Mutating a nanobody against a Burkholderia DUF1488 protein

The starting design is a 124-residue nanobody (VHH) that sits against a mostly helical surface of its target, a DUF1488 domain-containing protein from Burkholderia. All structures and effects on binding here are a prediction model's presumably reasonable guesses, and none has been measured.

Target sequence: MTNSFGWTYLRRDSDLVFHHQIGSKTFQVQVTHECLGDVFGSDGTREGDEKALSTNMSQIARIATAKALAGAESPLLVTNSDF

Starting design: EVQLLESGGGEVQPGGSLRLSCAASGFTFSSYWMSWYRQAPGKQREWVSIITTGGATYYAESVKGRFTISRDNAKNTLYLQMSSLRAEDTAVYYCAREDLSRDGGNLFESPDYWGQGTLVTVKP

This is the structural model for those sequences.
């Protein structure tokens, strides 16, 4: 799926999943619905969650990168407690 | 002007401990994610650890369980407690301020300011 911001994502239940290259590897990154609302201010709608993820991609990608370098495997789960 | 000044490096025997400090000035320290990186002779700079404004911490797999990142926002100081040191930990260690308005997925493009580094040498 491709949103209006030009990046590709999947839905997993209420969560958003995207692919992110970290070093030579590509990881799935799963951002919880709760994190998008609680940390990034989404209104909980589909469009609100997509906007929150797009607007805050640099923070989310940085956490995913930190988790990958810490040895985590796909999917890299991003939640409230990561901030 | 943003300044980051590392200290605490030195020589240590294998299995020893060191505590690095990074004195920060010229910005609101508590509002920024902060990181440690290191560069061994002949190698590329590598990420070591990061601490968020919320206090969440992450570590490279090679140092997990041996290093502890922390911050004291009242003193504008970032710390790295290093334990169980090994020869492969020999490197110049850098304090870095993360700029998360930039591409946060690229480790070396996220920091916008770096310290000058402090040398840690673990002797054989």
């Amino acid at each position: 799926m491709t949103n209006s911001f030009g990046w590709t994502y999947l839905r997993r239940d209420s969560d958003l999943v995207f692919h992110h290259q970290i070093g030579s590897k590509t990881f799935q990154v799963q951002v919880t619905h709760e994190c998008l609302g609680d940390v990034f201010g989404s209104d909980g709608t589909r469009e609100g969650d997509e906007k929150a993820l797009s607007t805050n991609m640099s923070q989310i990608a940085r956490i995913a990168t930190a988790k990958a370098l810490a040895g985590a495997e796909s999917p890299l789960l991003v939640t409230n407690s990561d901030f | 002007e943003v300044q980051l000044l590392e200290s605490g490096g030195g020589e240590v025997q294998p299995g020893g401990s060191l505590r690095l400090s990074c004195a920060a000035s010229g910005f609101t320290f508590s509002s920024y994610w902060m990181s440690w990186y290191r560069q061994a002779p002949g190698k590329q700079r590598e990420w070591v650890s990061i601490i968020t404004t919320g206090g969440a911490t992450y570590y490279a797999e090679s140092v997990k369980g041996r290093f502890t990142i922390s911050r004291d926002n009242a003193k504008n100081t970032l710390y790295l407690q290093m334990s169980s040191l090994r020869a492969e930990d020999t490197a110049v260690y850098y304090c870095a301020r993360e700029d998360l308005s930039r591409d946060g997925g690229n480790l070396f493009e996220s920091p916008d300011y770096w310290g000058q580094g402090t040398l840690v040498t673990v002797k054989p």

Numbering runs sequentially along each chain and follows no antibody scheme.

Binder W33, in CDR1, lies against target Q59, R62, I63 and F83. In CDR2, binder I50, T52 and A56 meet target R62, F83 and D82 respectively, while binder Y58 rests on target I63, A66, K67 and D82 and hydrogen-bonds to D82. From the framework, binder W47 covers target A66 and L69, and binder E61 pairs backbone to backbone with target L69. In CDR3, binder E98 forms a salt bridge with target R62, and binder L100 and L107 lie along the same target helix.

1. Y58->F and Y59->A in CDR2, together with E98->D and G104->T in CDR3, are strongly favored by the calculation. Binder F58 keeps the ring against target I63, A66, K67 and D82 but gives up hydrogen bonding to D82. Binder Y59 only grazes target L69 and A70, and alanine there grazes just A70. The shorter binder D98 retains the salt bridge to target R62 and now packs against it too. Binder T104 makes a backbone hydrogen bond to that arginine, where glycine only brushes the helix. Binder L107 and S110 also close in on target R62, and binder E61 reaches target G71. This variant alone cannot apportion the credit, and all four mutations enter the working design.

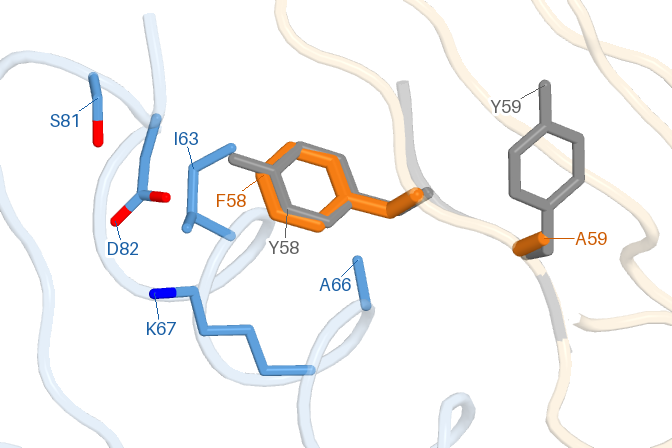
Y58->F and Y59->A near target I63, A66, K67 and D82, with old side chains in gray, new ones in orange and target residues in blue. Here and below, any dashes link polar atoms that lie close in one sampled model; the description keeps to bonds found in a majority of the models.

2. The combination of W33->L, F58->K, G105->I and L107->F is computed to be highly unfavorable. The nanobody can no longer be placed reliably, so only the old contacts offer clues. Binder W33 and F58 supply aromatic surface around target I63, binder G105 bonds through its backbone to target T65, and binder L107 fits against target R62, T65 and A66. Removing those rings while enlarging CDR3 residues may spoil the fit in several places.

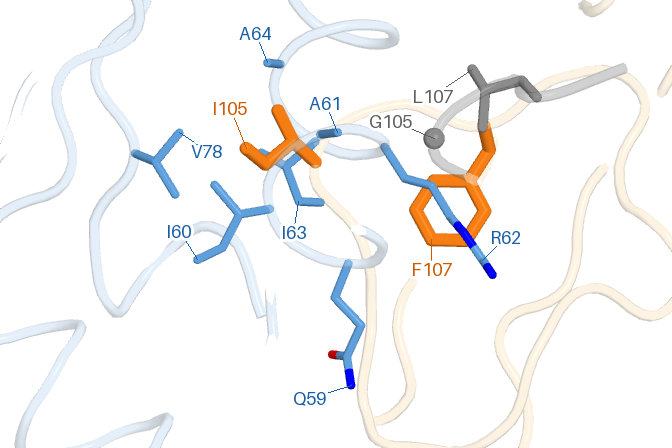
L107->F and G105->I laid onto the earlier design's pose, with target Q59 through A64 and V78.

3. G54->L, in CDR2, is strongly disfavored by the calculation. Binder G54 has only a glancing contact with target F83, yet leucine leaves no dependable binding pose. That small contact does not explain the loss. The turn may need glycine's backbone freedom, or it may lack room for a large side chain.

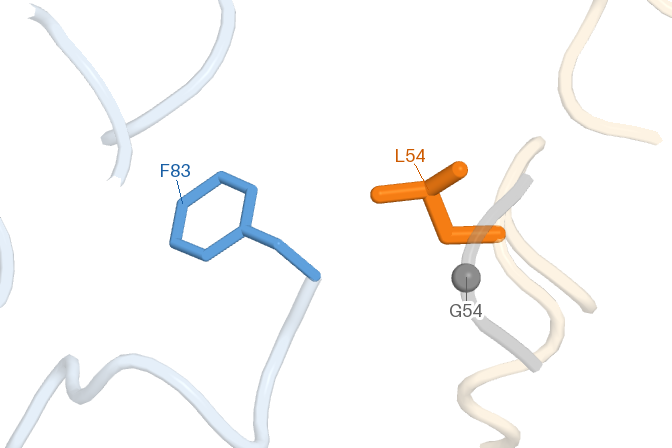
G54->L beside target F83.

4. The calculation favors D103->K in CDR3, and the mutation joins the working design. Aspartate and lysine both merely skim target S58, so direct contacts do not account for the gain. Reversing the charge may improve the electrostatics around the loop or alter its preferred shape.

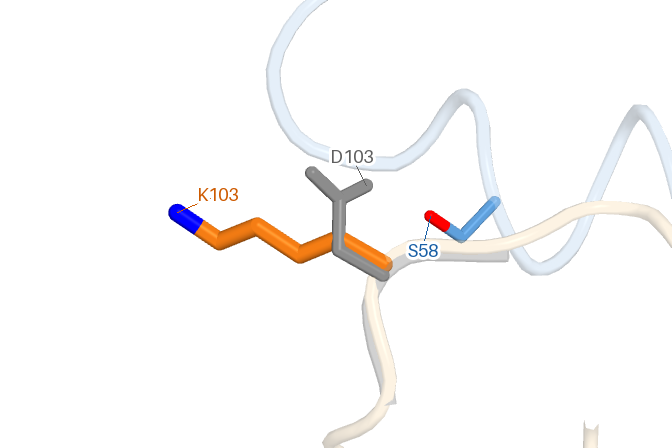
D103->K beside target S58.

5. F58->Y, A59->Y, D99->N and K103->D are together computed to be very unfavorable. Three of these restore starting residues, while the fourth removes the charge from binder D99, whose backbone hydrogen-bonds to target R62. No trustworthy pose emerges. Undoing the favored lysine plausibly contributes, but the effects cannot be separated here.

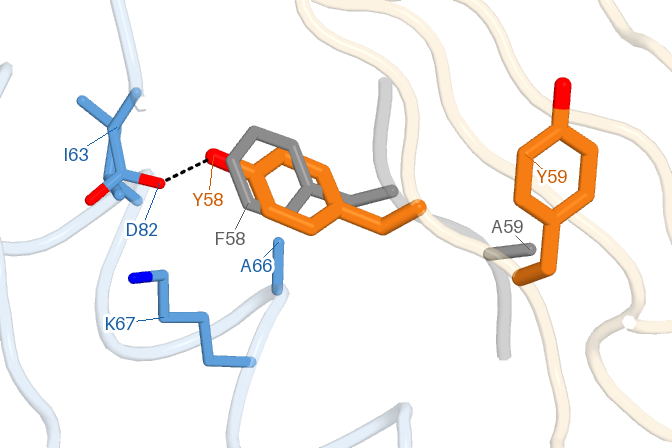
F58->Y and A59->Y with target I63, A66, K67 and D82.

6. A59->W, in CDR2, is heavily disfavored by the calculation. Binder A59 scarcely reaches target A70, and with tryptophan the placement of the nanobody becomes uncertain. The large ring may disturb the neighboring binder residues that do meet the target, such as F58 and E61.

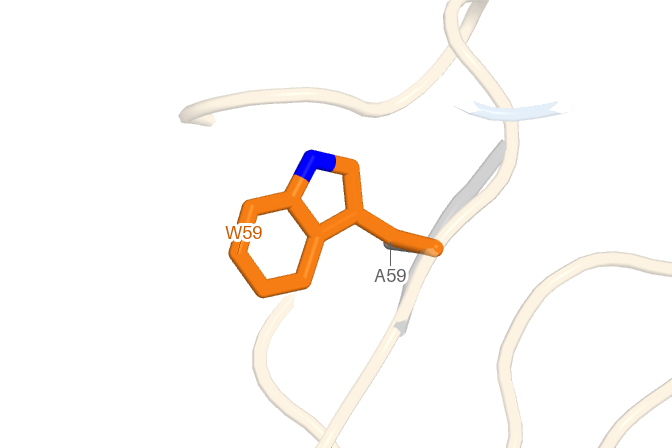
A59->W laid onto the earlier design's pose, with no target residue close enough to draw.

7. On its own, F58->Y is computed to be strongly unfavorable. Binder Y58 still lies against target I63, A66 and K67, but it trades phenylalanine's packing on target D82 for a hydrogen bond to that residue. The side chains differ only by a hydroxyl, which may cost more to strip of water than its bond repays. This reversal supports a real role for F58 in the first variant, and shows that an added hydrogen bond need not improve predicted binding.

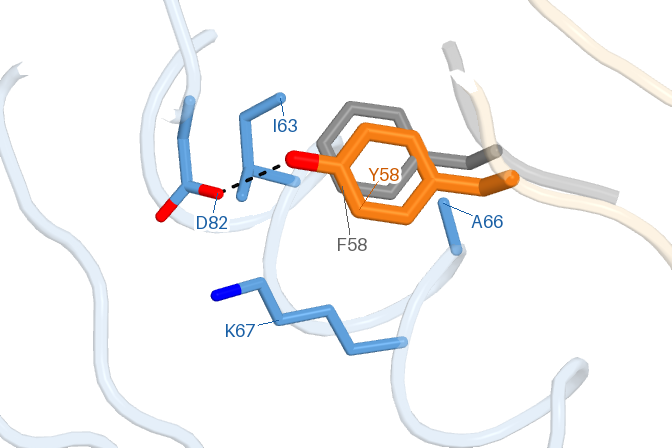
F58->Y among target I63, A66, K67 and D82.

8. A variant carrying F58->H, A59->S, D98->T and G105->N is disfavored by the calculation by a wide margin. It has no reliable pose. Histidine puts a more polar ring where binder F58 meets target I63 and A66, and threonine cannot replace the salt bridge from binder D98 to target R62. Either could be costly, as could the changes at binder positions 59 and 105, near target A70 and T65.

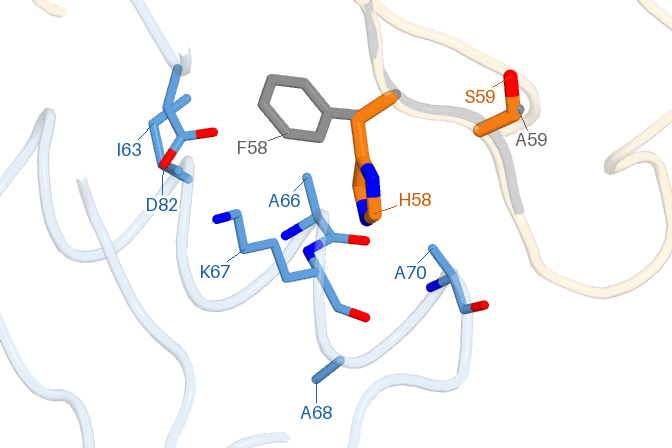
F58->H and A59->S laid onto the earlier design's pose, with target I63, A66, K67, A70 and D82.

9. The calculation strongly disfavors K103->L. Like lysine, leucine hardly touches target S58, and the damage appears in its neighbors. Binder R102 and T104 lose their backbone hydrogen bonds to target R62, and binder G105 loses its bond to target T65. A hydrophobic side chain at this probably exposed position may pull CDR3 out of the shape that presents its backbone to the helix.

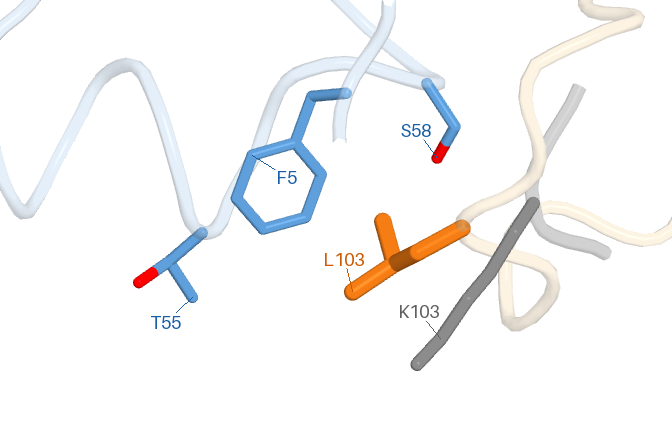
K103->L with target F5, T55 and S58.

10. T104->G, a return to the starting residue, is computed to be highly unfavorable. In the working design, the backbone of binder T104 hydrogen-bonds to target S58 and R62, whereas the glycine variant cannot be positioned with confidence. Glycine has the same backbone groups, so threonine probably helps by restricting the loop's flexibility and keeping those groups aligned.

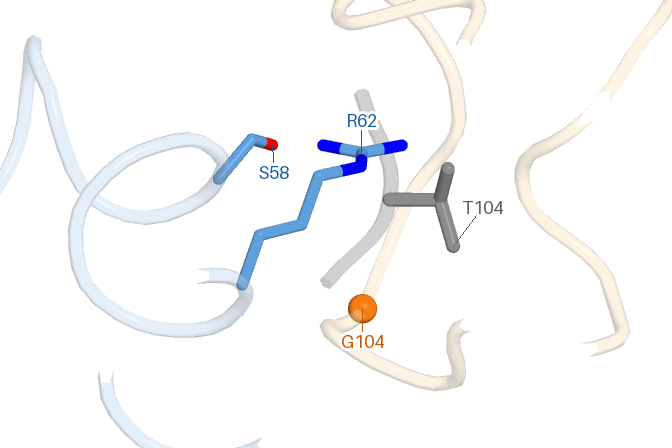
T104->G with target S58 and R62.

11. P111->V, late in CDR3, is computed to be favorable and becomes part of the working design. Neither residue makes a lasting contact with the target, so the benefit appears to be indirect. Proline's ring constrains the backbone, and valine may let the base of the loop settle more comfortably.

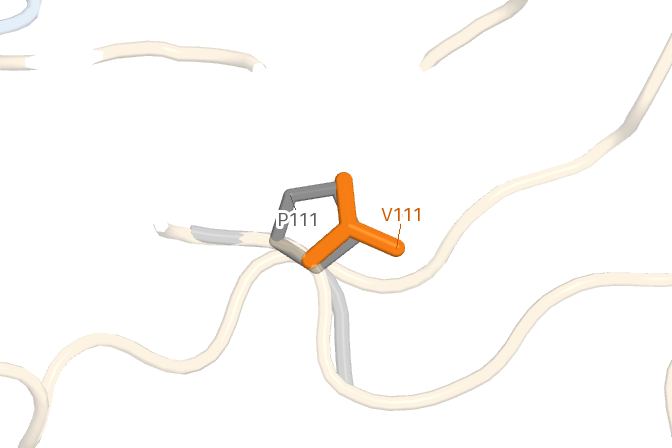
P111->V, with no target residue near enough to draw.

12. Four CDR3 mutations, D99->E, R102->F, G105->Q and L107->S, are strongly disfavored by the calculation as a set. The nanobody shifts on the target. Binder positions 99, 102 and 104 lose their backbone bonds to target R62, and binder S107 lacks leucine's packing on the helix. Binder Q105 just brushes target Q21, where glycine bonds to target T65. The disruption reaches CDR2, as binder T52 and A56 leave target F83. A new hydrogen bond from binder K64 to the backbone of target A70 evidently does not compensate.

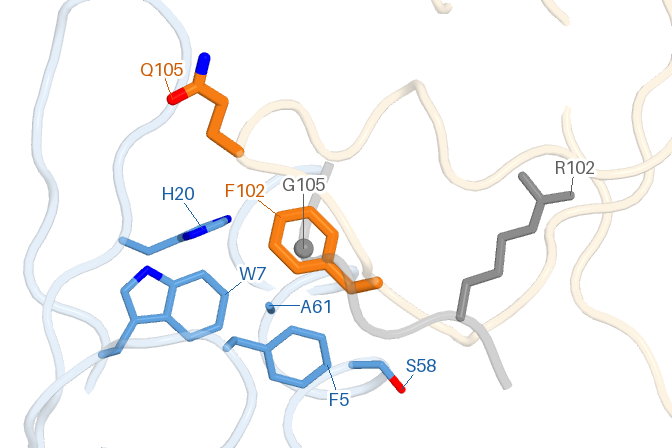
G105->Q and R102->F, with the old binder laid onto the new pose near target F5, W7, H20, S58 and A61.

13. A56->T, in CDR2, is computed to be unfavorable. Binder A56 nestles against target D82 and F83. Threonine keeps the D82 contact and adds a hydrogen bond to the backbone of target S81, but no longer packs against F83. A small side chain close to that aromatic ring seems to be worth more than the polar contact.

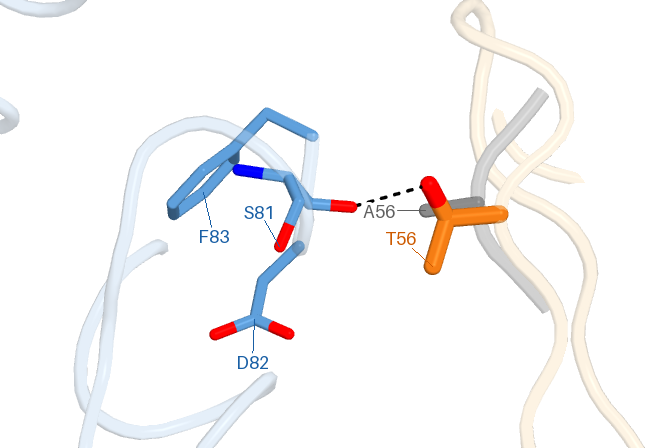
A56->T with target S81, D82 and F83.

14. Combining G54->F, R102->H, L107->T and S110->E gives a variant that the calculation heavily disfavors. No convincing pose remains. Binder R102, L107 and S110 all engage target R62 in the working design, so its surroundings change considerably. However, leucine at binder position 54 is damaging by itself, and phenylalanine there might likewise be enough to explain the result.

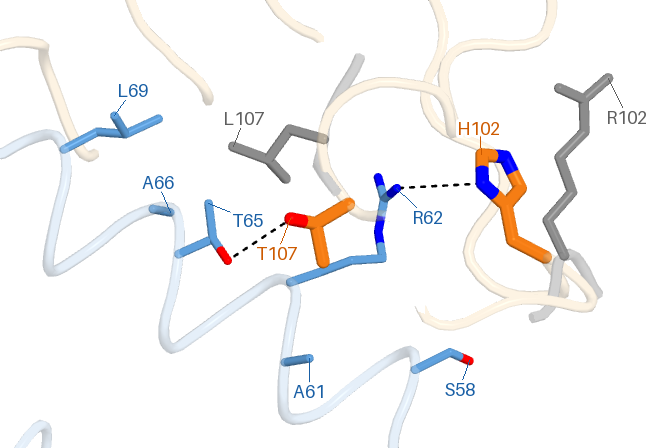
L107->T and R102->H with target S58, A61, R62, T65, A66 and L69.

15. The single CDR3 mutation D99->I is computed to be very unfavorable. Binder D99 bonds to target R62 through its backbone, and isoleucine leaves the complex without a well-defined arrangement. Although the side chain does not make that bond, a branched hydrophobic replacement may distort the stretch of loop that does.

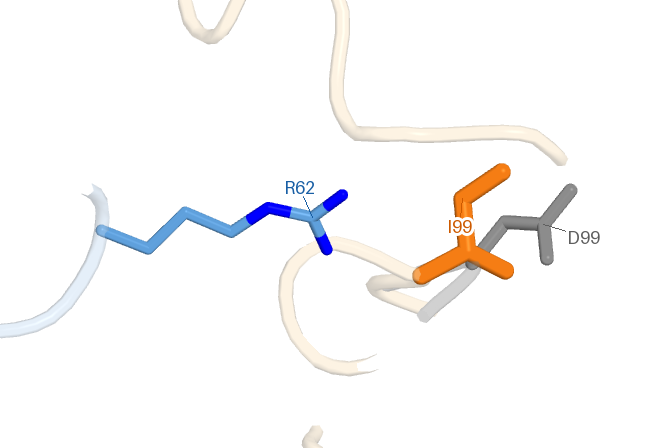
D99->I laid onto the earlier design's pose, beside target R62.

16. G105->A is computed to be roughly neutral. Binder A105 preserves the backbone hydrogen bond to target T65 and adds packing against target A61, while binder T104 loses its backbone bond to target S58. The gain and loss may offset each other, and the working design keeps glycine.

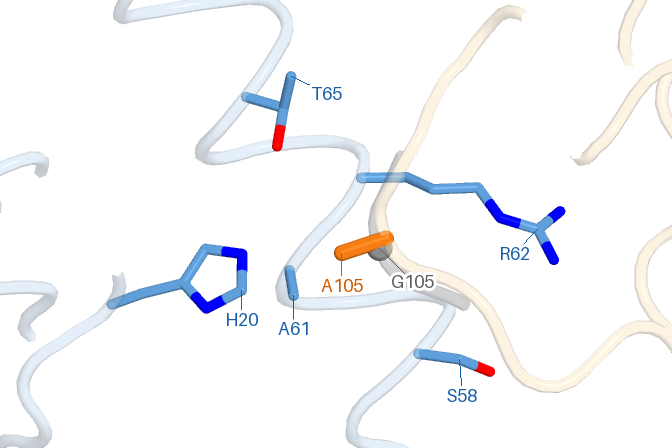
G105->A with target H20, S58, A61, R62 and T65.

The best design overall is variant 11, which carries Y58->F, Y59->A, E98->D, D103->K, G104->T and P111->V. The calculation strongly favors it over the starting design and predicts its interface with confidence.

Final design: EVQLLESGGGEVQPGGSLRLSCAASGFTFSSYWMSWYRQAPGKQREWVSIITTGGATFAAESVKGRFTISRDNAKNTLYLQMSSLRAEDTAVYYCARDDLSRKTGNLFESVDYWGQGTLVTVKP

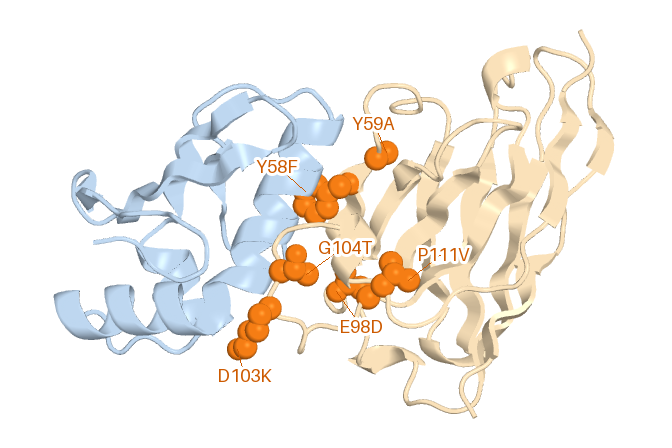
The whole final complex, with the target in pale blue, the binder in pale orange and side chains that differ from the start as orange spheres.

The predictions favor a binder that surrounds target R62 and covers the nonpolar surface beside it. Binder D98 supplies the negative charge, the backbones of binder D99, R102 and T104 hydrogen-bond to the arginine, and binder W33, L107 and S110 pack around it. Binder W47 and E61 hold the end of the helix near target L69. The roles of W33, W47, E61, D98, R102, L107 and S110 are inferred from contacts, since none is mutated alone.

Single mutations give firmer guidance. On the binder, the predictions favor phenylalanine over tyrosine at 58, facing target I63 and A66, and small residues at 54, 56 and 59. In CDR3 they favor aspartate at 99, lysine at 103, threonine at 104 and valine at 111, and accept glycine or alanine at 105. They argue against bulk at 54 or 59, hydrophobic replacements at 99 or 103, glycine at 104, and hydrogen bonds gained at the expense of packing on target D82 or F83.